Engineer: The target is 50S ribosomal protein L31e from an unclassified Candidatus Bathyarchaeota.

Target sequence: MSLVMVRIPKKIAKQWVLRHEKDGLDEYNISIFLKLQYELKNYELTPERLLLFTMHFQKRGGQPMRAKLWVRERKINDVVELILIRAHAEPL

Starting nanobody, numbered sequentially along the chain: QVQLVESGGGSVQAGGSLRLSCAASGKTLRMNAAGWFRQAPGKEREGVAALNSGGVITYYADSVKGRFTVSLDNAKNTVYLQMNSLKPEDTALYYCAALFGYRRGGLRDHVTYYWGQGTQVTVSA

Backbone model:
């Protein structure tokens, strides 16, 4: 399979990802999970041509959360770059 | 280098349960994330369930929520799919997929995808 890279822009990392560290997220676990979900095709294509991923996350003993992640797909030769454009999470 | 072997498939009546296993051989890598997808004849491949190695992040398809549970045994490098309340529409060839790699070896994570040959699940009315 082609190489898949995930990029989380610094603004989203500082604002959204850091906010949800108490809920168990970090840049690594998001990136790894997006790579898998991309390969499994667990996303919807939006009218804006972004990939929409939905996931649940919960730290043990914590508040269960649902997230939506909007991702831009860029294919350059045999490399796929997944760029996190927008993210939103809410309590279940 | 790494081989994934699914097991646990079979035939069962509607309402029954099956537990699928997907064991990885080859001991140099840790499973970072794993999941299951399925394909029935004449249908597109459908993702079923997935989780990361820490179990913090999960995904379930709407069609299986509340009935299926995915889990990972890191010590055995084995991912499981517990399937309860099975329905005829769950009939499909089930594949596991796993992502292996090293953390922080450089600027990029070196991860490799593997998937198995599949195990058949048949649910009769």
């Amino acid at each position: 399979m082609s190489l898949v890279m995930v990029r989380i822009p610094k603004k989203i990392a500082k604002q959204w990802v850091l906010r949800h560290e108490k809920d168990g997220l970090d840049e690594y676990n998001i990136s790894i999970f997006l790579k898998l979900q991309y390969e499994l095709k667990n996303y919807e294509l939006t009218p804006e041509r972004l990939l929409l991923f939905t996931m649940h996350f919960q730290k043990r003993g914590g508040q269960p959360m649902r997230a939506k992640l909007w991702v831009r797909e860029r294919k350059i030769n045999d490399v796929v770059e997944l760029i996190l454009i927008r993210a939103h999470a809410e309590p279940l | 280098q790494v081989q994934l072997v699914e097991s646990g498939g079979g035939s069962v009546q509607a309402g029954g349960s099956l537990r699928l296993s997907c064991a990885a051989s080859g001991k140099t890598l840790r499973m970072n994330a794993a999941g299951w997808f399925r394909q029935a004849p004449g249908k597109e491949r459908e993702g079923v369930a997935a989780l990361n190695s820490g179990g913090v992040i999960t995904y379930y398809a709407d069609s299986v929520k509340g009935r299926f549970t995915v889990s990972l045994d890191n010590a055995k490098n084995t991912v499981y799919l517990q399937m309860n309340s099975l329905k005829p529409e769950d009939t499909a060839l089930y594949y596991c997929a796993a992502l292996f790699g090293y953390r922080r070896g450089g600027l990029r994570d070196h991860v490799t995808y593997y998937w198995g040959q599949g195990t058949q699940v048949t649910v009769s009315a």

Analyst: Every structure and binding outcome here is a computational prediction, not a measurement.

Engineer: How would you categorise the binder changes I57S and R108G?

Analyst: Strongly affinity-reducing, by prediction. In CDR2, I57 nestles among the target's L25, N29, I30, F33 and M55, while R108 in CDR3 touches target M5. The mutant has no reliable placement. Small, polar serine probably cannot fill that largely hydrophobic patch, though glycine may contribute too.

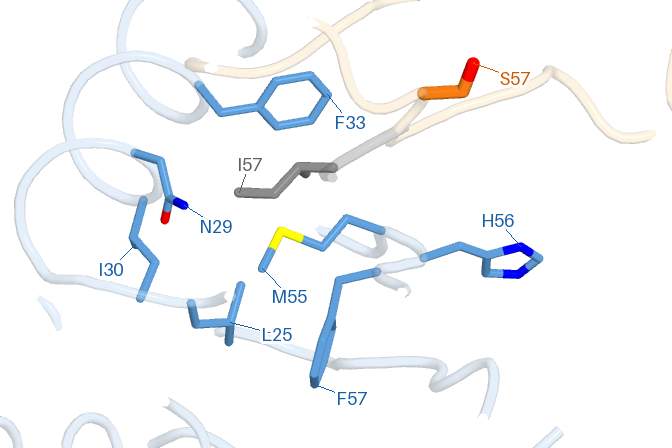
I57S, overlaid on the parent's pose near target L25, I30, F33 and M55, with the old side chain gray, the new one orange and target residues blue. The close-ups each come from a single predicted structure, whose polar contacts are dashed; a bond that most other predictions lack is treated as absent in the text.

Engineer: What would you anticipate from G35F with Y59G?

Analyst: A steep predicted decline. G35 in CDR1 only grazes target L36, and Y59 in CDR2 lies against target F33, Q37 and N42. The mutant's binding mode is uncertain. Losing the tyrosine ring or crowding position 35 could each be responsible.

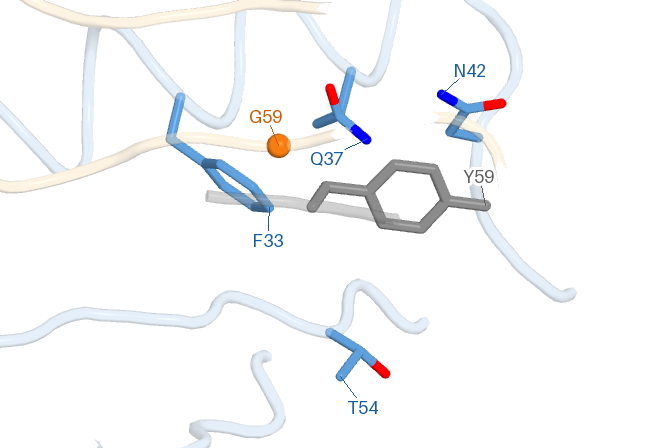
Y59G beside target F33, Q37 and N42.

Engineer: Is N32V with T58Q a stronger binder, a weaker one or unchanged?

Analyst: Much weaker, as modelled. In CDR1, N32 hydrogen-bonds to target Y28; valine cannot, and touches target I32 instead. Glutamine at CDR2 position 58 keeps the backbone hydrogen bond to target H56, but binder A50 loses target F33. The missing polar bond may matter, though neither change is isolated.

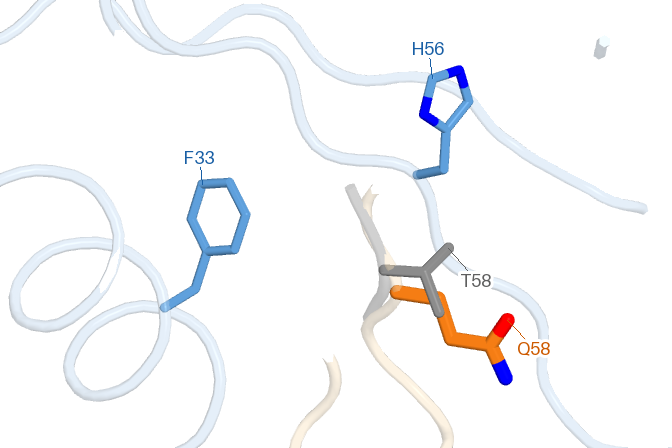
T58Q beside target F33 and H56.

Engineer: What happens to affinity with R108A and Y113S?

Analyst: Predicted affinity rises, and this mutant becomes the parent. Alanine trades arginine's contact with target M5 for Y28 and I32, and its backbone hydrogen-bonds to K35. Also in CDR3, Y113 rested against target L36 and E39, whereas serine hydrogen-bonds to E39. Binder V111 gains target I32. Smaller side chains may let the loop settle closer.

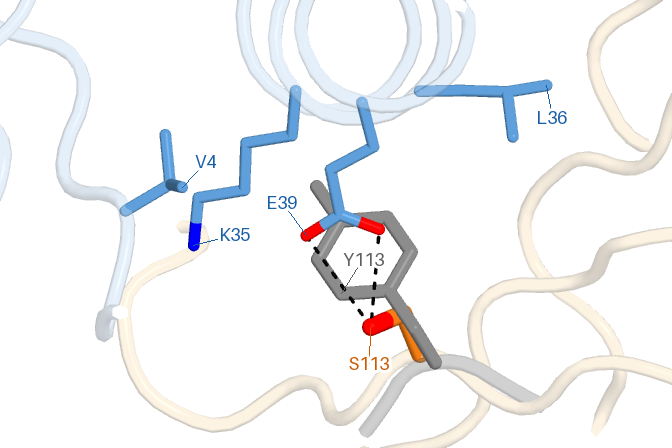
Y113S near target K35, L36 and E39.

Engineer: Which category fits T58Y with Y59P?

Analyst: Strongly affinity-reducing in the model. The parent's T58 pairs its backbone with target H56, and Y59 covers target F33, Q37 and N42. The mutant finds no dependable pose. Proline removes the aromatic ring and may distort the adjoining backbone pairing.

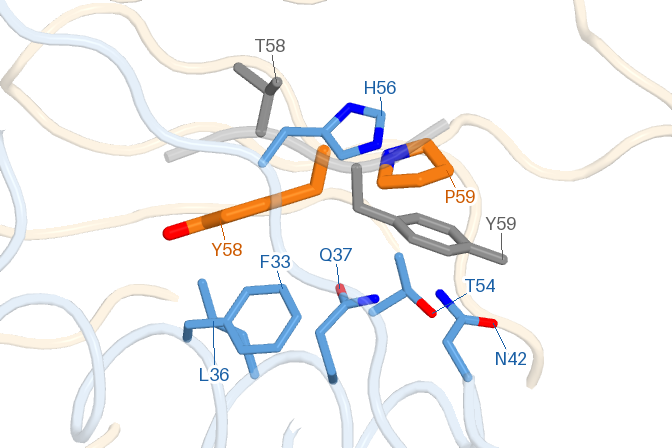
T58Y and Y59P near target F33, Q37, N42 and H56.

Engineer: If you tried I57H and Y59H, what would you expect?

Analyst: A large computed decline. Both parent residues touch target F33, with I57 also reaching L25, N29 and M55. The mutant cannot be placed confidently. Histidines offer rings, but are perhaps too polar for this surface.

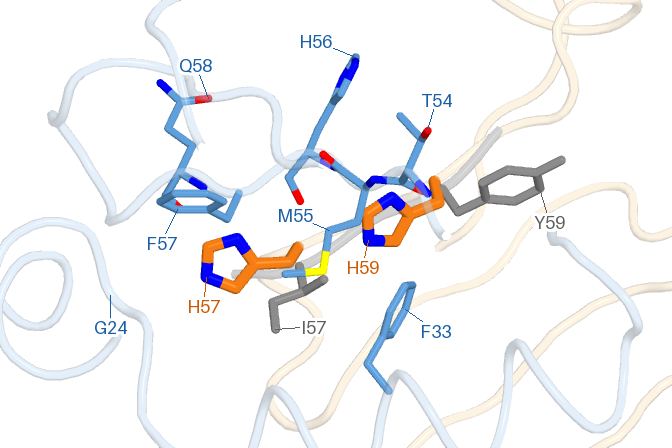
I57H and Y59H, overlaid on the parent's pose near target F33, M55 and H56.

Engineer: Where would you sort A50V with D109F?

Analyst: With the much weaker binders, by prediction. A50 in CDR2 sits against target F33, and D109 in CDR3 just brushes target M5 and K35. No convincing complex emerges. Both replacements are larger and hydrophobic, so crowding at either site is plausible.

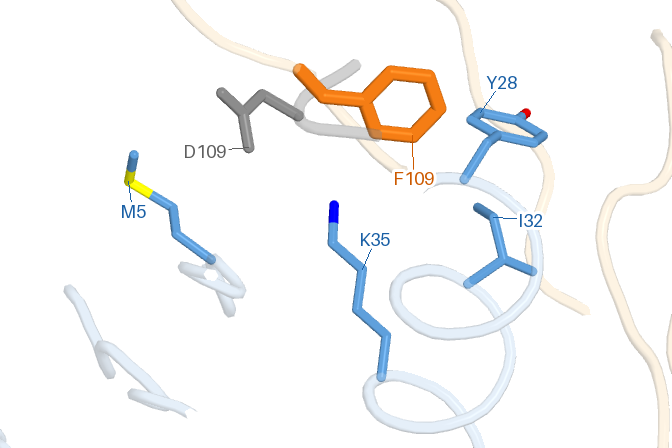
D109F, overlaid on the parent's pose near target M5, Y28, I32 and K35.

Engineer: How does affinity respond to A50K and Y59S?

Analyst: It is predicted to fall sharply, with no trustworthy pose. Lysine puts a long, charged chain where alanine met target F33, and serine removes the ring that met F33, Q37 and N42. Either could spoil the fit around that phenylalanine.

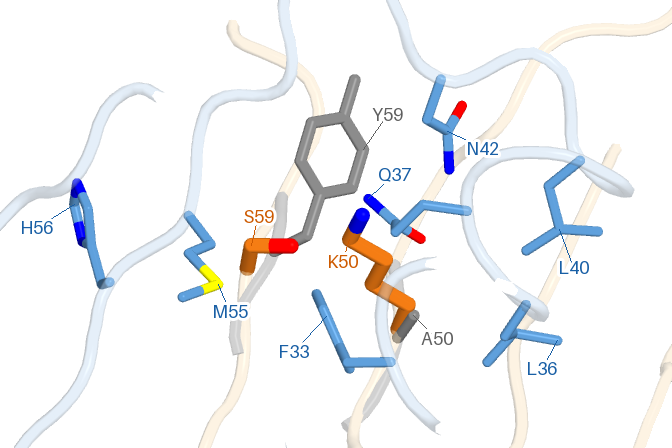
A50K and Y59S, overlaid on the parent's pose near target F33, Q37 and N42.

Engineer: How do you classify L99F with D109F?

Analyst: As strongly affinity-reducing in the prediction. L99 in CDR3 fits against I32, K35 and L36 on a target helix, while D109 makes only glancing contact. The mutant's placement is unresolved. A rigid ring may fit less well than leucine, but D109F appears in the earlier decline too and could suffice.

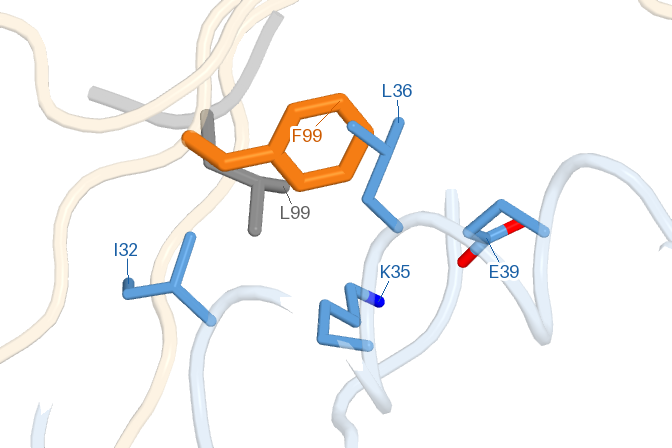
L99F beside target I32, K35 and L36.

Engineer: What outcome do you anticipate for Y59F and S113N?

Analyst: A large modelled decline. Phenylalanine keeps tyrosine's contacts with target F33, Q37 and N42. Asparagine touches target E39 but loses serine's hydrogen bond. Binder R103 gains a salt bridge to target D26, while binder V111 and W115 lose target I32 and M1, respectively. The contacts don't clearly explain so large a drop.

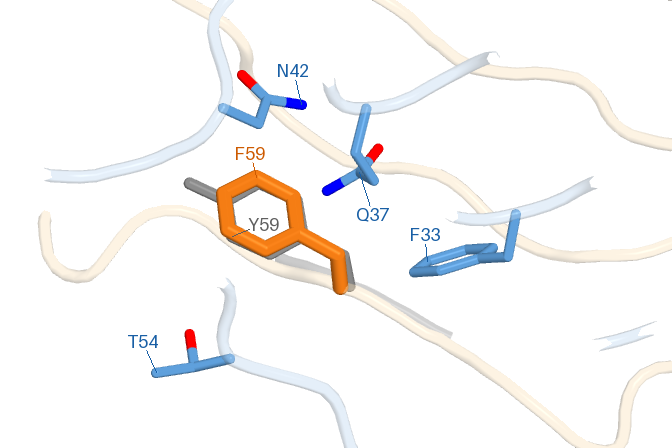
Y59F beside target F33, Q37 and N42.

Engineer: Stronger, weaker or unchanged for R103P with S113N?

Analyst: Weaker, the prediction says. R103 in CDR3 leans on target Y28, whereas proline makes no lasting contact. Asparagine again touches target E39 without the hydrogen bond. Binder I57 and L107 gain target I30 and S31, respectively, apparently too little to compensate.

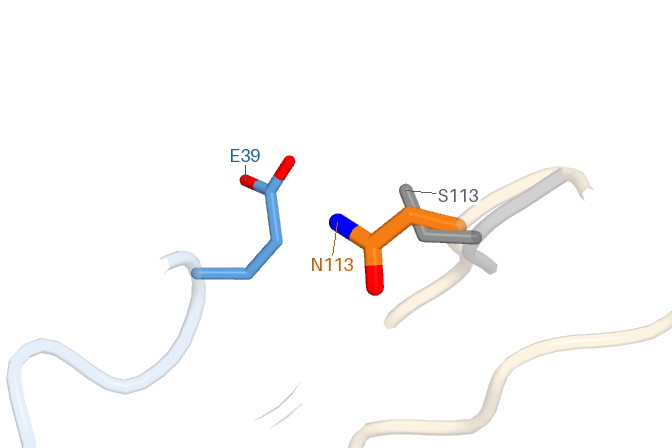
S113N beside target E39.

Engineer: What do T58H and A108R do to affinity?

Analyst: Computed affinity falls. Histidine keeps the backbone bond to target H56 and also rests against it. Arginine gives up alanine's contacts with target Y28, I32 and K35 and finds no stable partner. Binder R103 loses target Y28, and W115 loses target M1. The long side chain may unsettle CDR3, though histidine could share the blame.

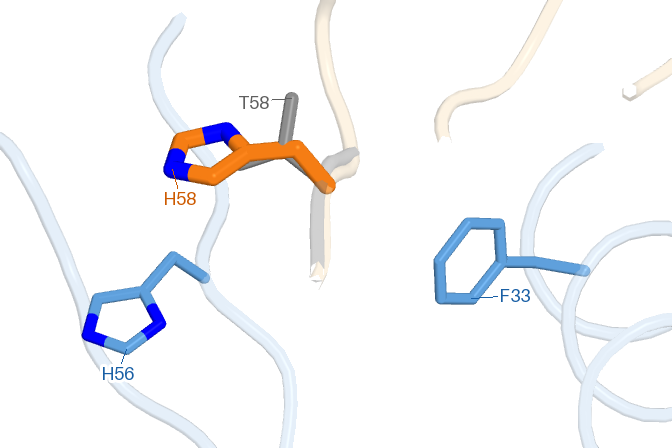
T58H near target F33 and H56.

Engineer: And the category for T58H with R103V?

Analyst: Affinity-reducing, as predicted. Histidine behaves as before, and valine preserves the contact with target Y28. Binder I57 gains target I30, while W115 loses target M1. These contacts explain little. T58H is common to both declines, but is never tested alone.

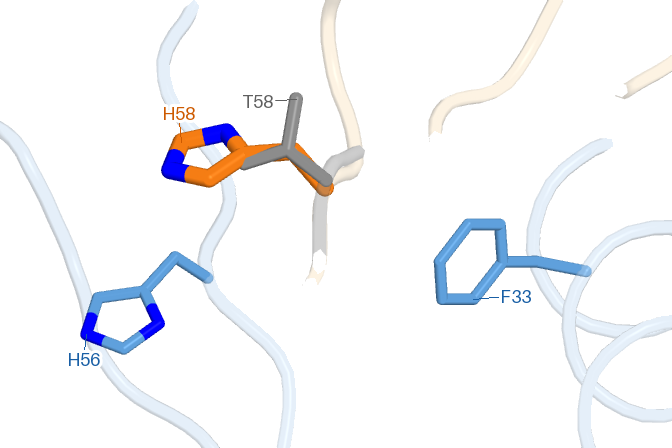
T58H, from the mutant with R103V, near target F33 and H56.

Engineer: What would you expect of L51I with I57A?

Analyst: A steep decline in predicted binding, and no reliable pose. L51 in CDR2 only skims target F33 and L36, whereas I57 sits among L25, N29, F33 and M55. Alanine is nonpolar but probably too short to fill that space.

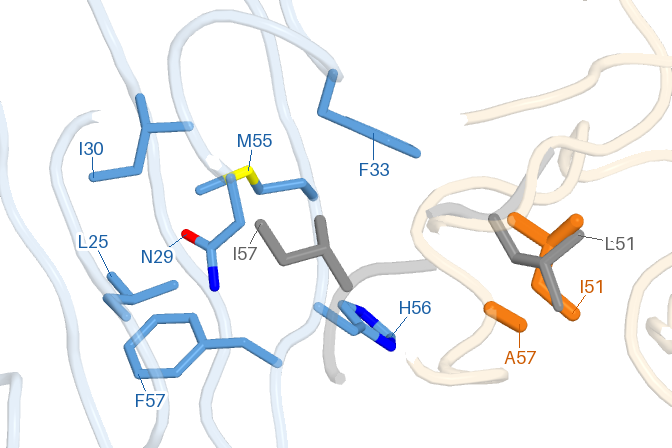
I57A and L51I, overlaid on the parent's pose near target L25, N29, F33 and M55.

Engineer: Which bin takes L51V with S113I?

Analyst: Stronger binder, by prediction, so this is the new parent. Valine remains peripheral, just grazing target F33. Isoleucine replaces serine's hydrogen bond to target E39 with nonpolar packing, and framework W115 shifts from target M1 to L40. That hydrogen bond therefore seems dispensable. Better packing near E39 and L40 may explain the gain, although L51V could contribute.

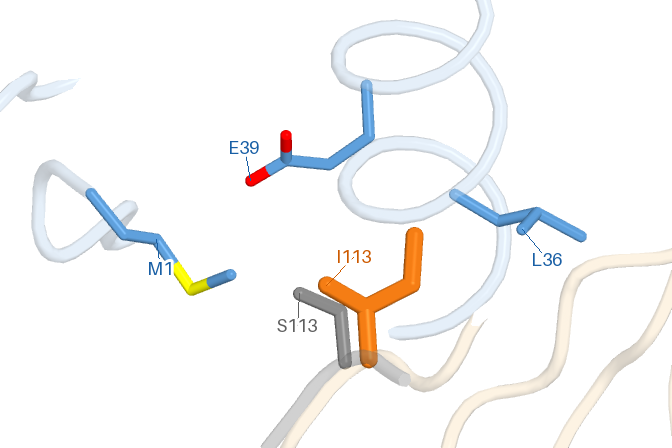
S113I near target M1, L36 and E39.

Engineer: What happens to affinity with T58N and A108K?

Analyst: Modelled affinity falls sharply. Asparagine retains the backbone bond to target H56. In this parent A108 has no persistent target contact, and neither does lysine. The contacts leave the loss unexplained, though threonine's branched side chain may help hold its backbone in shape.

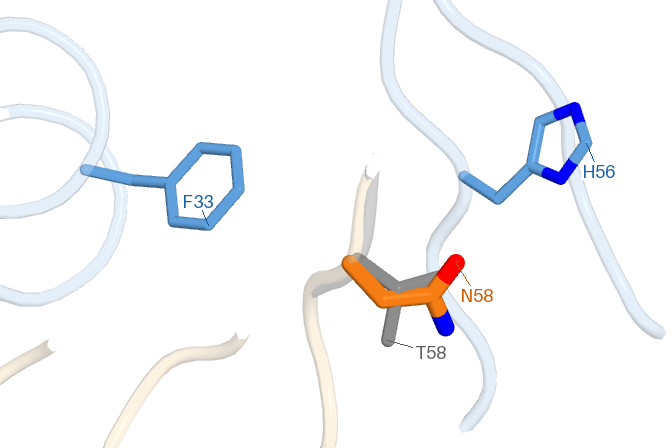
T58N near target F33 and H56.

Engineer: How would you categorise I57F with D109I?

Analyst: Strongly affinity-reducing, according to the model. I57 occupies its patch around target I30, F33 and M55, and D109 now rests against target Y28. The mutant has no dependable placement. Phenylalanine may be too bulky for the patch, or the loop may need its aspartate.

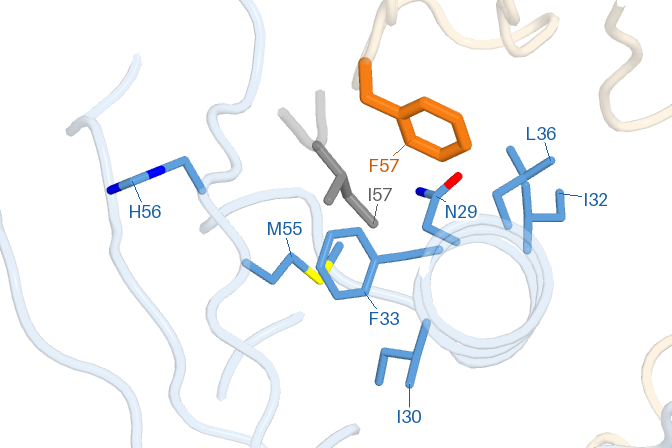
I57F near target I30, F33 and M55.

Engineer: If you tried V56G and R103P, what would follow?

Analyst: A large predicted decline, with the pose left uncertain. V56 in CDR2 touches target G24 and pairs its backbone with target Q58, while R103 meets target Y28. Glycine could loosen that pairing, and proline could bend CDR3.

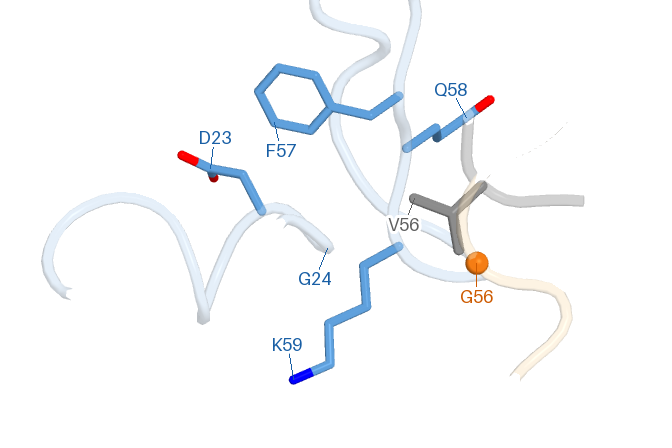
V56G near target G24 and Q58.

Engineer: Where does N32D with V51P belong?

Analyst: Among the much weaker binders, as computed, with no convincing complex. N32 hydrogen-bonds to target Y28, and aspartate swaps its amide for a charge. V51 hardly reaches target F33, so any harm from proline probably comes through the binder's own backbone.

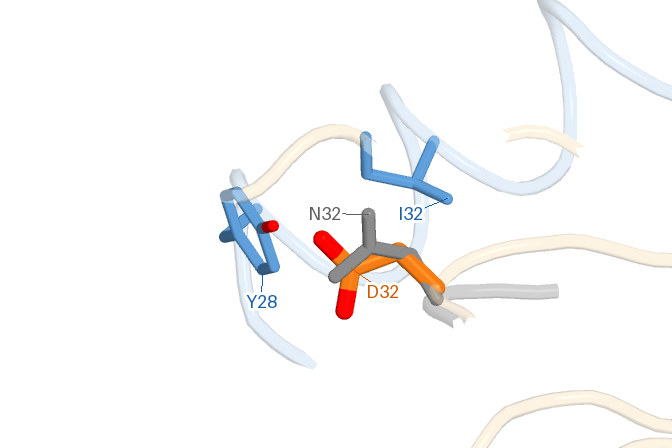
N32D, overlaid on the parent's pose near target Y28 and I32.

Engineer: Which design is best overall?

Analyst: The one carrying L51V, R108A and Y113I, the last reached by way of serine. It is predicted to bind far better than the start, with a confidently modelled interface.

Final sequence: QVQLVESGGGSVQAGGSLRLSCAASGKTLRMNAAGWFRQAPGKEREGVAAVNSGGVITYYADSVKGRFTVSLDNAKNTVYLQMNSLKPEDTALYYCAALFGYRRGGLADHVTIYWGQGTQVTVSA

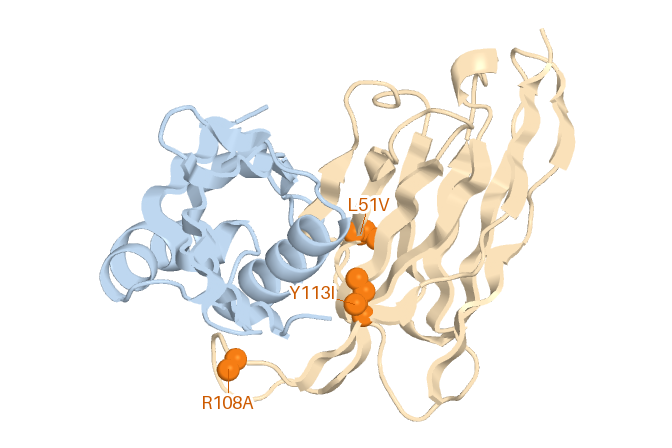
The final complex, with the target pale blue, the binder pale orange and side chains that differ from the start as orange spheres.

Engineer: What does this target want from a binder?

Analyst: The predictions favor a closely fitted CDR2: small A50 against target F33, branched hydrophobic I57 in the patch around F33 and M55, and tyrosine at 59 across F33, Q37 and N42. Binder V56 and T58 supply backbone bonds to target Q58 and H56.

Along the target's helical face, they favor N32's amide and R103 and D109 at target Y28, with aliphatic L99 and V111 at target I32 and K35. Binder A33 covers target L36, while I113 and framework F37, R45 and W115 meet target E39 and L40. The gains come with alanine at 108 and compact side chains at 51 and 113.

They disfavor replacing I57, T58 or Y59, enlarging A50, putting long basic residues at 108 or bulky hydrophobic ones at 109, and introducing proline or glycine at contact positions. Because every mutant carries paired changes, these preferences for individual positions remain inferences.